The target is the cell division protein ZapA from Pseudobdellovibrionaceae.

Target sequence: MSGLNDKKAYEFQIAGLPYRLKSSHDEQTVNELVQFVDQKMKQAMATTKSGSFQSAAVLAALNIAEELLLLRKRTHRELDILEERAMKLAQDLENSKVSKQGMAFEQSGRSERSPERSGS

Starting nanobody, numbered sequentially along the chain: EVQLVESGGGLVQAGGSLRLFCAASGFTIRNARVAWLRQAPGKRREWVAYISDGGNTLYADSVRDRFTISRDNAKNTVSLQMNSLKPEDTAIYFCAAKEDTDDDLFDISGDLAHWGQGTQVTVSS

Computed backbone of the complex, before any changes:
């Protein structure tokens, strides 16, 4: 494991202003984060033209948080759908297994001819 | 005593070049992040160029490809080469510096600790 101070320094611009970040992420990850935040800051600054840079930053953070919450809701819904399908498949397999046990029991009781399926 | 002193300003015609120097005393520039900022009449002070203690550079969009910041640790100076000057570049240019910090995020243009007095650059049309 590399040392306890495995943070690197990165320099970049957000909304035309320069920043330095110490982070343990690699350069590609930092660049993706910076580009995403830069976009949100530019959007917020356009919305709050008479507001402070601080107000734009708070708005950008709220917009990012909203996207996260919407993503969590969508992901949760998709997982619920997959769980329901998995339960349905498991039930269908169990019903087929019960049907084959019934057919195998019936086949063993009538030994020759092609097995007969019980019921239905 | 920590001091930064700018020099190299003057009058130049549009299209010309100037080289500004920022000389540090009372601390070692090698361990500092250095920025050039400028303030035109009637405008807010804006950052222009930045160089990290490791030699990484950033430039404002308005000066990209025309200005070059560089560091001379042996002379304890930072310089700003300004080429293809425009009347819009007319301003008082300030050198400012900050030693490294433990903070995870640092606002380069907003958190500078040591400032020079400024040097005037005037670009005539």
């Amino acid at each position: 494991m590399s040392g306890l101070n495995d943070k690197k320094a990165y320099e970049f611009q957000i909304a035309g202003l320069p920043y330095r970040l110490k982070s343990s992420h690699d350069e590609q990850t930092v660049n993706e984060l910076v580009q995403f935040v830069d976009q949100k800051m530019k959007q917020a600054m356009a919305t709050t033209k008479s507001g402070s840079f601080q107000s734009a930053a708070v708005l950008a953070a709220l917009n990012i948080a909203e996207e996260l919450l919407l993503l969590r809701k969508r992901t949760h819904r998709e997982l619920d759908i997959l769980e329901e399908r998995a339960m349905k498949l498991a039930q269908d397999l169990e019903n087929s297994k019960v049907s084959k046990q019934g057919m195998a029991f019936e086949q063993s009781g009538r030994s020759e001819r092609s097995p007969e399926r019980s019921g239905s | 005593e920590v001091q930064l002193v700018e020099s190299g300003g003057g009058l130049v015609q549009a299209g010309g070049s100037l080289r500004l120097f920022c000389a540090a005393s009372g601390f070692t520039i090698r361990n500092a992040r250095v920025a050039w900022l400028r303030q035109a009449p009637g405008k807010r002070r804006e950052w222009v160029a930045y160089i990290s203690d490791g030699g990484n550079t950033l430039y404002a969009d308005s000066v990209r490809d025309r200005f070059t910041i560089s560091r001379d640790n042996a002379k304890n100076t930072v310089s700003l080469q300004m080429n293809s000057l425009k009347p819009e570049d007319t301003a008082i240019y300030f050198c400012a510096a900050k030693e490294d910090t433990d903070d995870d995020l640092f606002d380069i243009s907003g958190d500078l600790a040591h400032w020079g007095q400024g040097t005037q650059v005037t670009v005539s049309s």

Every structure and change in binding described here is computed rather than measured.

Does changing the binder's phenylalanine 106 to threonine undermine what the starting design already does well? No, it builds on it, and predicted binding improves. This CDR3 residue keeps its backbone hydrogen bond to the backbone of target Arg20, although the ring's packing against that arginine is lost, as is the contact of binder Leu58 with target Pro18. The ring seems dispensable, but the contacts do not explain the gain. This variant becomes the running best.

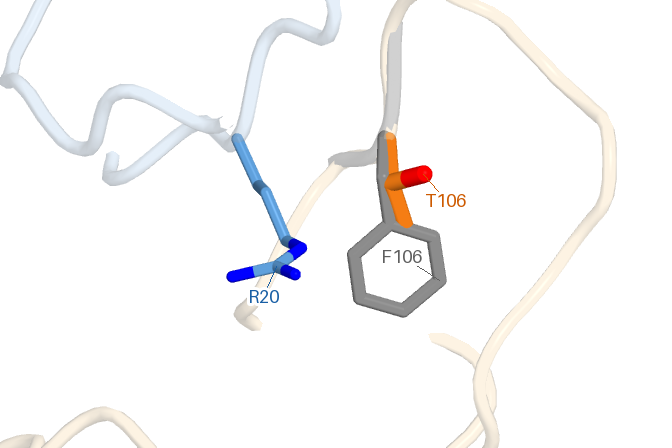
Phenylalanine 106 to threonine beside target Arg20, with the old side chain gray, the new one orange and the target blue. These views use one predicted model apiece and draw its polar contacts as dashes; the description keeps to bonds found in a majority of the models.

What happens to binding with tyrosine 59 to serine, aspartate 104 to glutamate and aspartate 107 to asparagine? It likely goes up, and all three are carried forward. In CDR2, Ser59 makes a backbone hydrogen bond to target Gln13, which the tyrosine only grazed. In CDR3, Glu104 keeps the backbone pairing with target Lys22 but gives up a salt bridge to target Lys7, while Asn107 rests on target Tyr19 as the aspartate did. Shedding a charge beside that ring may help, though no single substitution can take the credit.

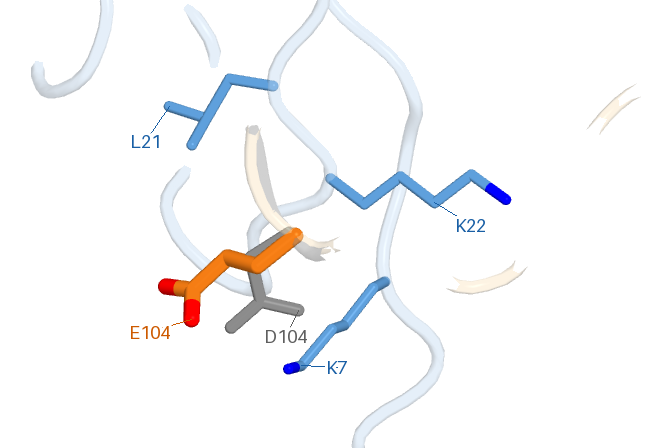
Aspartate 104 to glutamate, with target Lys7, Leu21 and Lys22.

Does the serine 59 to tyrosine variant retain, exceed or fall short of the binding of the running best? It is predicted to retain it. The restored tyrosine now makes the same backbone hydrogen bond to target Gln13, which suggests that the previous gain owes more to binder positions 104 or 107. Serine stays.

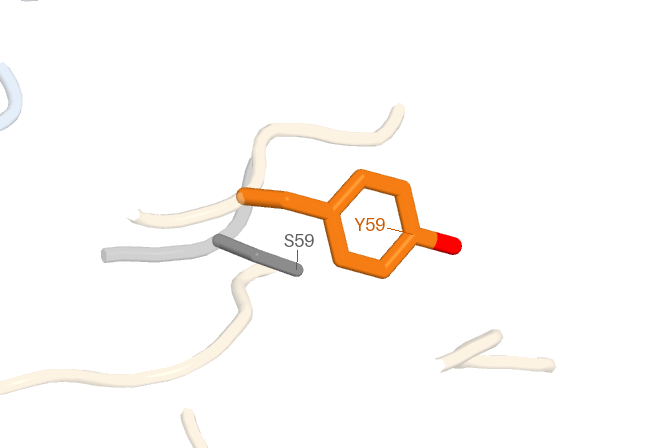
Serine 59 to tyrosine in the binder.

Do aspartate 103 to glycine, glutamate 104 to aspartate and leucine 105 to phenylalanine undermine the running best? No, the variant keeps pace in predicted binding, though it is not adopted. Within CDR3, Gly103 remains at the fringe of target Lys22, Asp104 recovers the salt bridge to target Lys7, and Phe105 covers target Tyr19 and Leu21 as leucine did. Meanwhile, target Lys22 loses its salt bridge with binder Asp100 and its hydrogen bond with binder Thr101. Gains and losses may simply cancel.

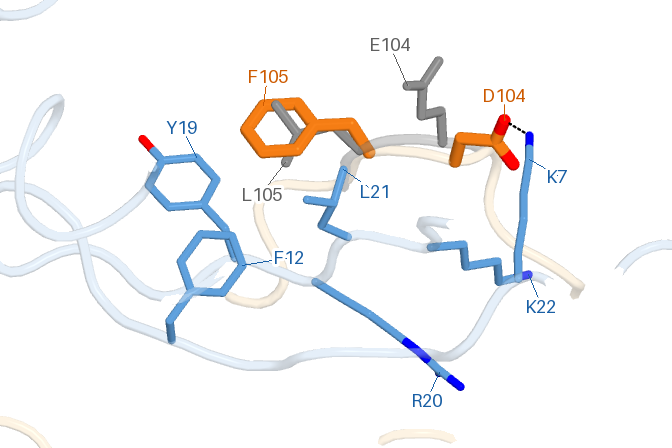
Leucine 105 to phenylalanine and glutamate 104 to aspartate, with target residues including Lys7, Tyr19, Leu21 and Lys22.

What happens to binding in the threonine 101 to tyrosine variant? It likely goes down, so threonine stays. This CDR3 position trades a backbone hydrogen bond to target Lys22 for packing and a hydrogen bond with target Arg20. Next door, binder Asp100 loses its salt bridges to both. The bulky ring probably displaces charge pairing that is worth more than the contacts it adds.

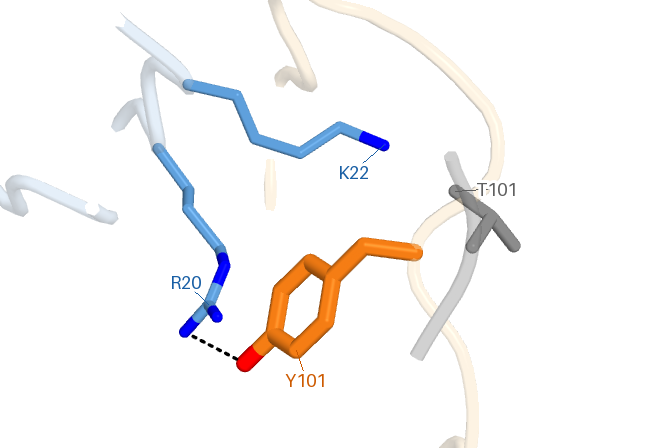
Threonine 101 to tyrosine, with target Arg20 and Lys22.

With aspartate 53 to isoleucine, asparagine 107 to serine and serine 109 to aspartate, does binding match, exceed or fall short of the running best? It is predicted to fall far short, and the variant is dropped. In the running best, Asp53 in CDR2 forms a salt bridge with target Arg20, while Asn107 and Ser109 in CDR3 lie against target Tyr19 and Pro18, respectively. The variant cannot be placed reliably on the target, so its contacts are unknown. Isoleucine cannot pair with a positive charge, but that is only one possible cause.

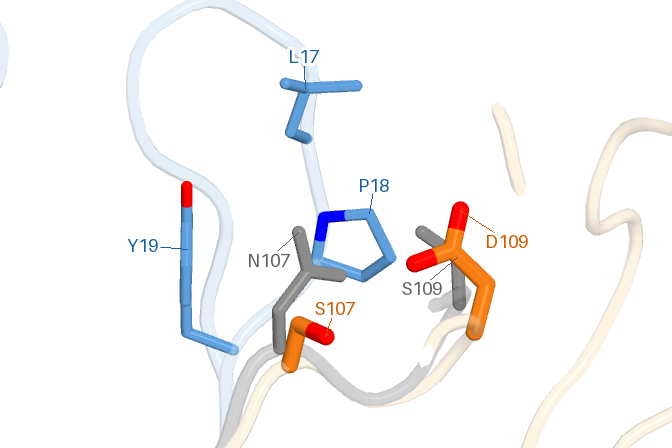
Asparagine 107 to serine and serine 109 to aspartate, with target Leu17, Pro18 and Tyr19.

Does aspartate 100 to tyrosine undermine what the running best does well? Yes, predicted binding weakens, and aspartate is kept. This CDR3 carboxylate forms salt bridges with target Arg20 and Lys22, whereas tyrosine merely leans on the arginine. The bridge from binder Asp53 to that arginine disappears too. This basic patch appears to prefer an opposite charge to an aromatic surface.

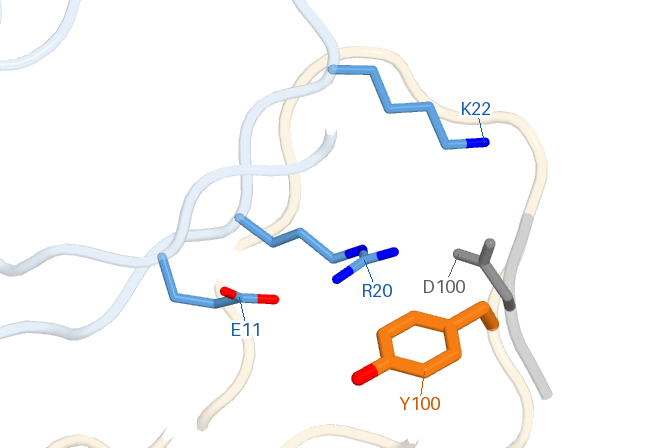
Aspartate 100 to tyrosine, with target Glu11, Arg20 and Lys22.

What becomes of binding with serine 59 to glutamine? It likely stays put, and the running best is unchanged. Glutamine makes the same backbone hydrogen bond to target Gln13. Serine, tyrosine and glutamine differ widely in size yet fare alike, as one would expect if the main chain does the work.

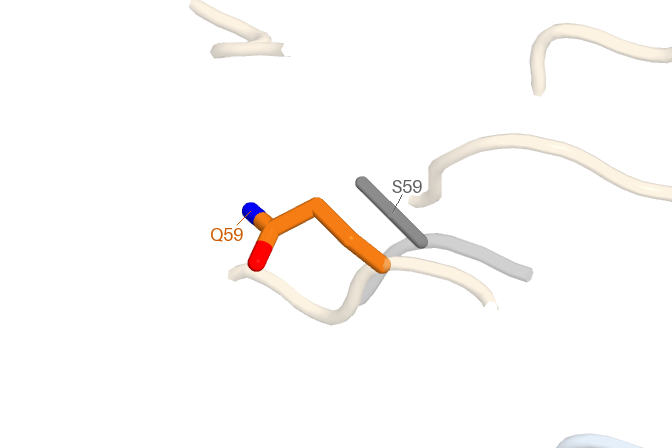
Serine 59 to glutamine in the binder.

Does a variant with isoleucine 29 to phenylalanine, serine 109 to glutamate and leucine 112 to phenylalanine equal, exceed or fall short of the running best? Its predicted binding falls short, and it is set aside. Neither position 29 in CDR1 nor 112 in CDR3 touches the target consistently, before or after, and binder Glu109 sits against target Pro18 as serine did. Binder Asn107 gains a hydrogen bond to target Tyr19, while binder Tyr50 loses one to target Glu11. That exchange may be unfavorable, but the contacts identify no clear culprit.

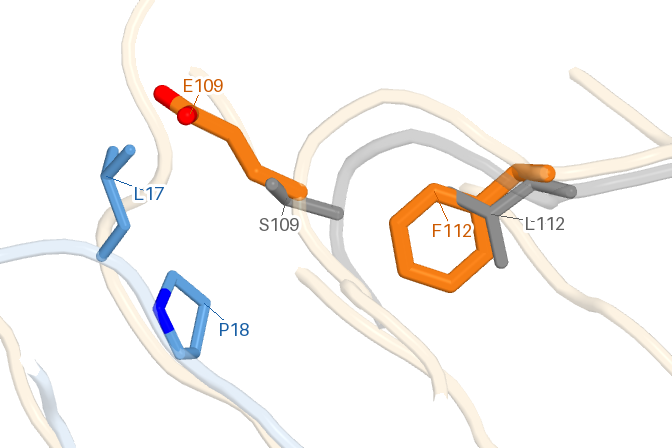
Serine 109 to glutamate and leucine 112 to phenylalanine, with target Leu17 and Pro18.

Do serine 52 to phenylalanine, leucine 58 to isoleucine and serine 109 to glycine undermine the running best? Yes, predicted binding suffers badly, and none is kept. Beforehand, Ser52 in CDR2 just brushes target Glu11, nearby Leu58 fits against target Glu11 and Phe12, and Ser109 in CDR3 meets target Pro18. Afterward, no trustworthy arrangement of the complex emerges. Crowding by the ring, the different branching of isoleucine and a loop loosened by glycine are all plausible causes that cannot be separated here.

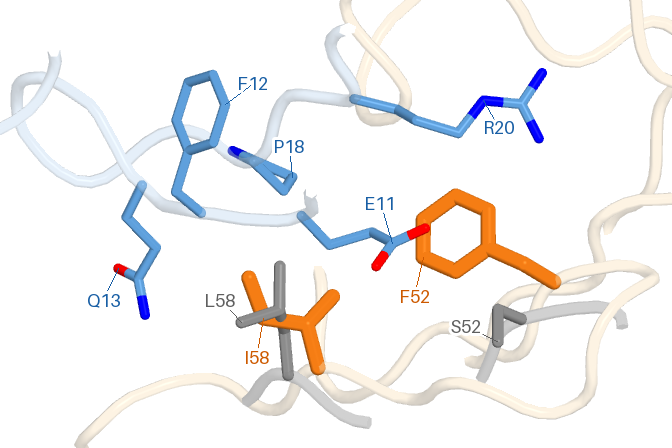
Leucine 58 to isoleucine and serine 52 to phenylalanine, with target residues including Glu11, Phe12 and Pro18.

What happens to binding with asparagine 56 to isoleucine, serine 59 to aspartate and aspartate 103 to proline? It likely drops sharply, so the running best stands. Binder Asn56 and Asp103 start out in only glancing contact with target Glu11 and Lys22, respectively, and binder Ser59 has its backbone bond to target Gln13. The new complex is too uncertain to read. Proline might distort CDR3, or the CDR2 substitutions might suit their surroundings poorly.

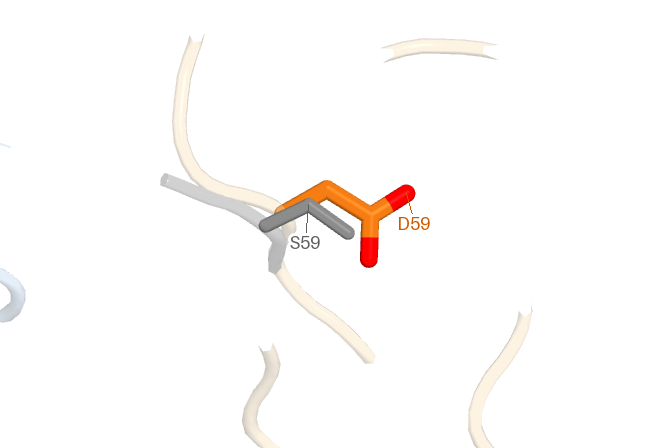
Serine 59 to aspartate in the binder.

Does the arginine 33 to leucine variant retain, exceed or fall short of the binding of the running best? It is predicted to exceed it, and it becomes the new running best. Arg33 in CDR1 holds a positive charge close to target Arg20, which is also positive. Leucine is neutral and nestles against that same side chain. The gain probably comes from replacing repulsion with nonpolar contact, since arginine offers a hydrocarbon stem as well as a charged tip.

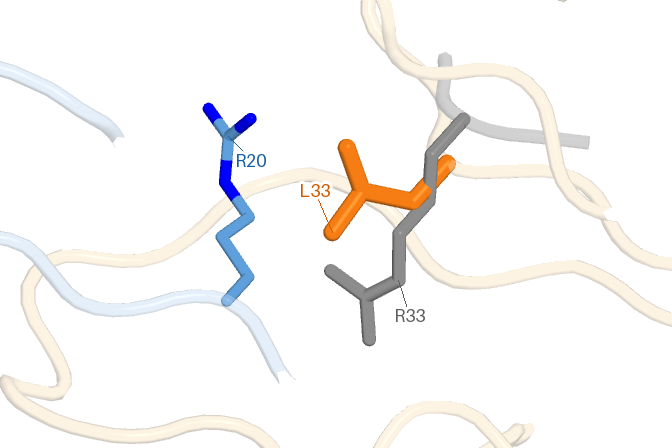
Arginine 33 to leucine, with target Arg20.

Does isoleucine 108 to leucine undermine what the running best already does well? No, it is expected to keep pace, and isoleucine stays. Either CDR3 residue pairs its backbone with that of target Pro18 and lies along target Pro18, Tyr19 and Arg20. With size and hydrophobicity preserved, the position of the branch seems to matter little here.

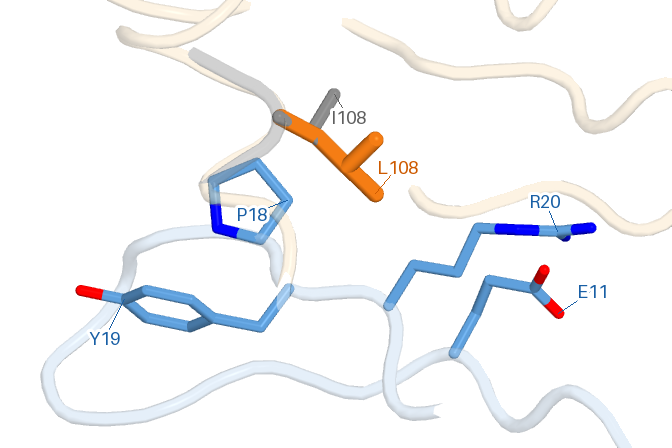
Isoleucine 108 to leucine, with target Glu11, Pro18, Tyr19 and Arg20.

How does binding respond to leucine 105 to glutamine? It likely goes down, so leucine remains. Binder Leu105 spans target Tyr19 and Leu21, while glutamine keeps only the tyrosine contact. Phenylalanine reached both in an earlier combined variant that held level, so this spot appears to want a hydrophobic side chain, which a polar amide replaces poorly.

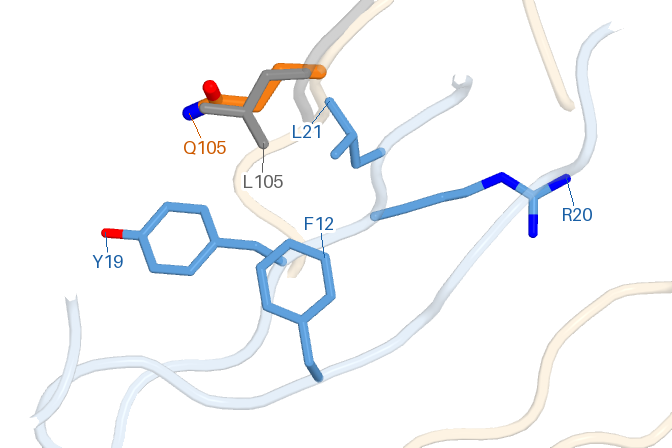
Leucine 105 to glutamine, with target Phe12, Tyr19, Arg20 and Leu21.

With asparagine 56 to lysine, threonine 106 to methionine and serine 109 to methionine, does binding match, exceed or fall short of the running best? It is predicted to match it, and nothing is carried forward. Binder Lys56 rests against target Glu11 in place of asparagine's hydrogen bond. Binder Met106 keeps the backbone bond to target Arg20 and adds packing there, and binder Met109 maintains the contact with target Pro18. Together, the longer side chains are accommodated without evident benefit.

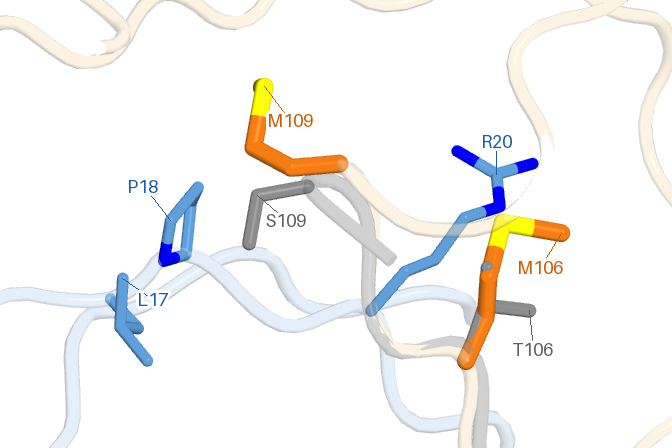
Threonine 106 to methionine and serine 109 to methionine, with target Leu17, Pro18 and Arg20.

Do glutamate 104 to aspartate, threonine 106 to phenylalanine and asparagine 107 to phenylalanine undermine the running best? Yes, predicted binding declines, and the variant is not kept. Yet binder Asp104 regains the salt bridge to target Lys7, binder Phe106 again lies against target Arg20, and binder Phe107 reaches target Leu17 as well as Tyr19. The backbone bonds persist, so the contacts do not account for the decline. It does agree with the earlier preference for threonine over phenylalanine at 106, though the other substitutions may contribute.

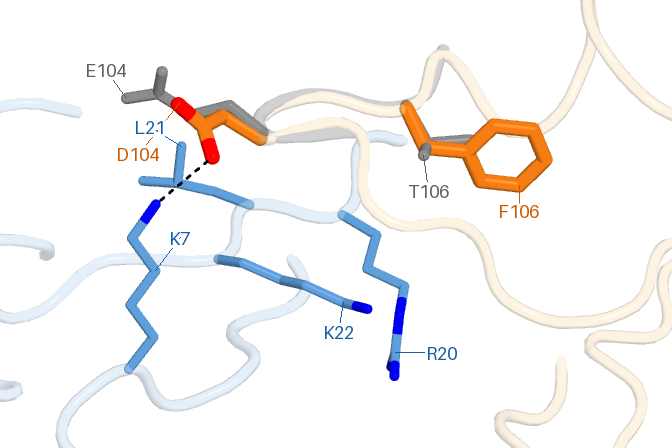
Glutamate 104 to aspartate and threonine 106 to phenylalanine, with target Lys7, Arg20, Leu21 and Lys22.

The best design overall combines arginine 33 to leucine, tyrosine 59 to serine, aspartate 104 to glutamate, phenylalanine 106 to threonine and aspartate 107 to asparagine. Its predicted binding is far better than that of the start, and its interface is modelled with moderate confidence.

Final sequence: EVQLVESGGGLVQAGGSLRLFCAASGFTIRNALVAWLRQAPGKRREWVAYISDGGNTLSADSVRDRFTISRDNAKNTVSLQMNSLKPEDTAIYFCAAKEDTDDELTNISGDLAHWGQGTQVTVSS

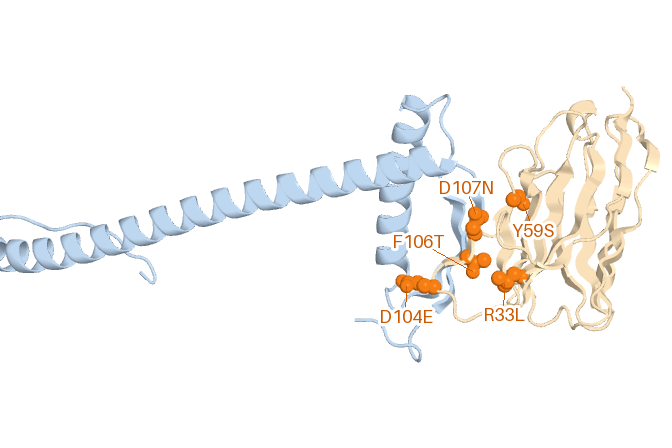
The whole final complex, with the target pale blue, the binder pale orange and the side chains that differ from the start as orange spheres.

What, then, does this target want from a binder? The predictions favor a CDR3 that runs along the target strand from Pro18 to Lys22, pairing backbone to backbone through binder positions 104, 106 and 108. They favor hydrophobic side chains at binder 105 and 108, with leucine as good as isoleucine at the latter, and threonine over phenylalanine at 106. Around target Arg20 and Lys22, they favor aspartate at binder 100 and a neutral leucine at 33. Binder Asp53 also pairs with that arginine, though it is never tested alone.

Elsewhere in the modelled interface, binder Tyr50, Asn56 and Leu58 meet the target strand around Glu11, and the binder's framework Trp47 covers target Gln13 and Pro18. Binder position 59 accepts varied neutral polar side chains.

The predictions argue against arginine at binder 33, tyrosine at 100 or 101, and glutamine at 105. Acidic residues at 109 appear only in poorer combined variants, so they merit caution. Above all, the predictions favor preserving the charge pairing around target Arg20 and Lys22 over adding aromatic bulk there.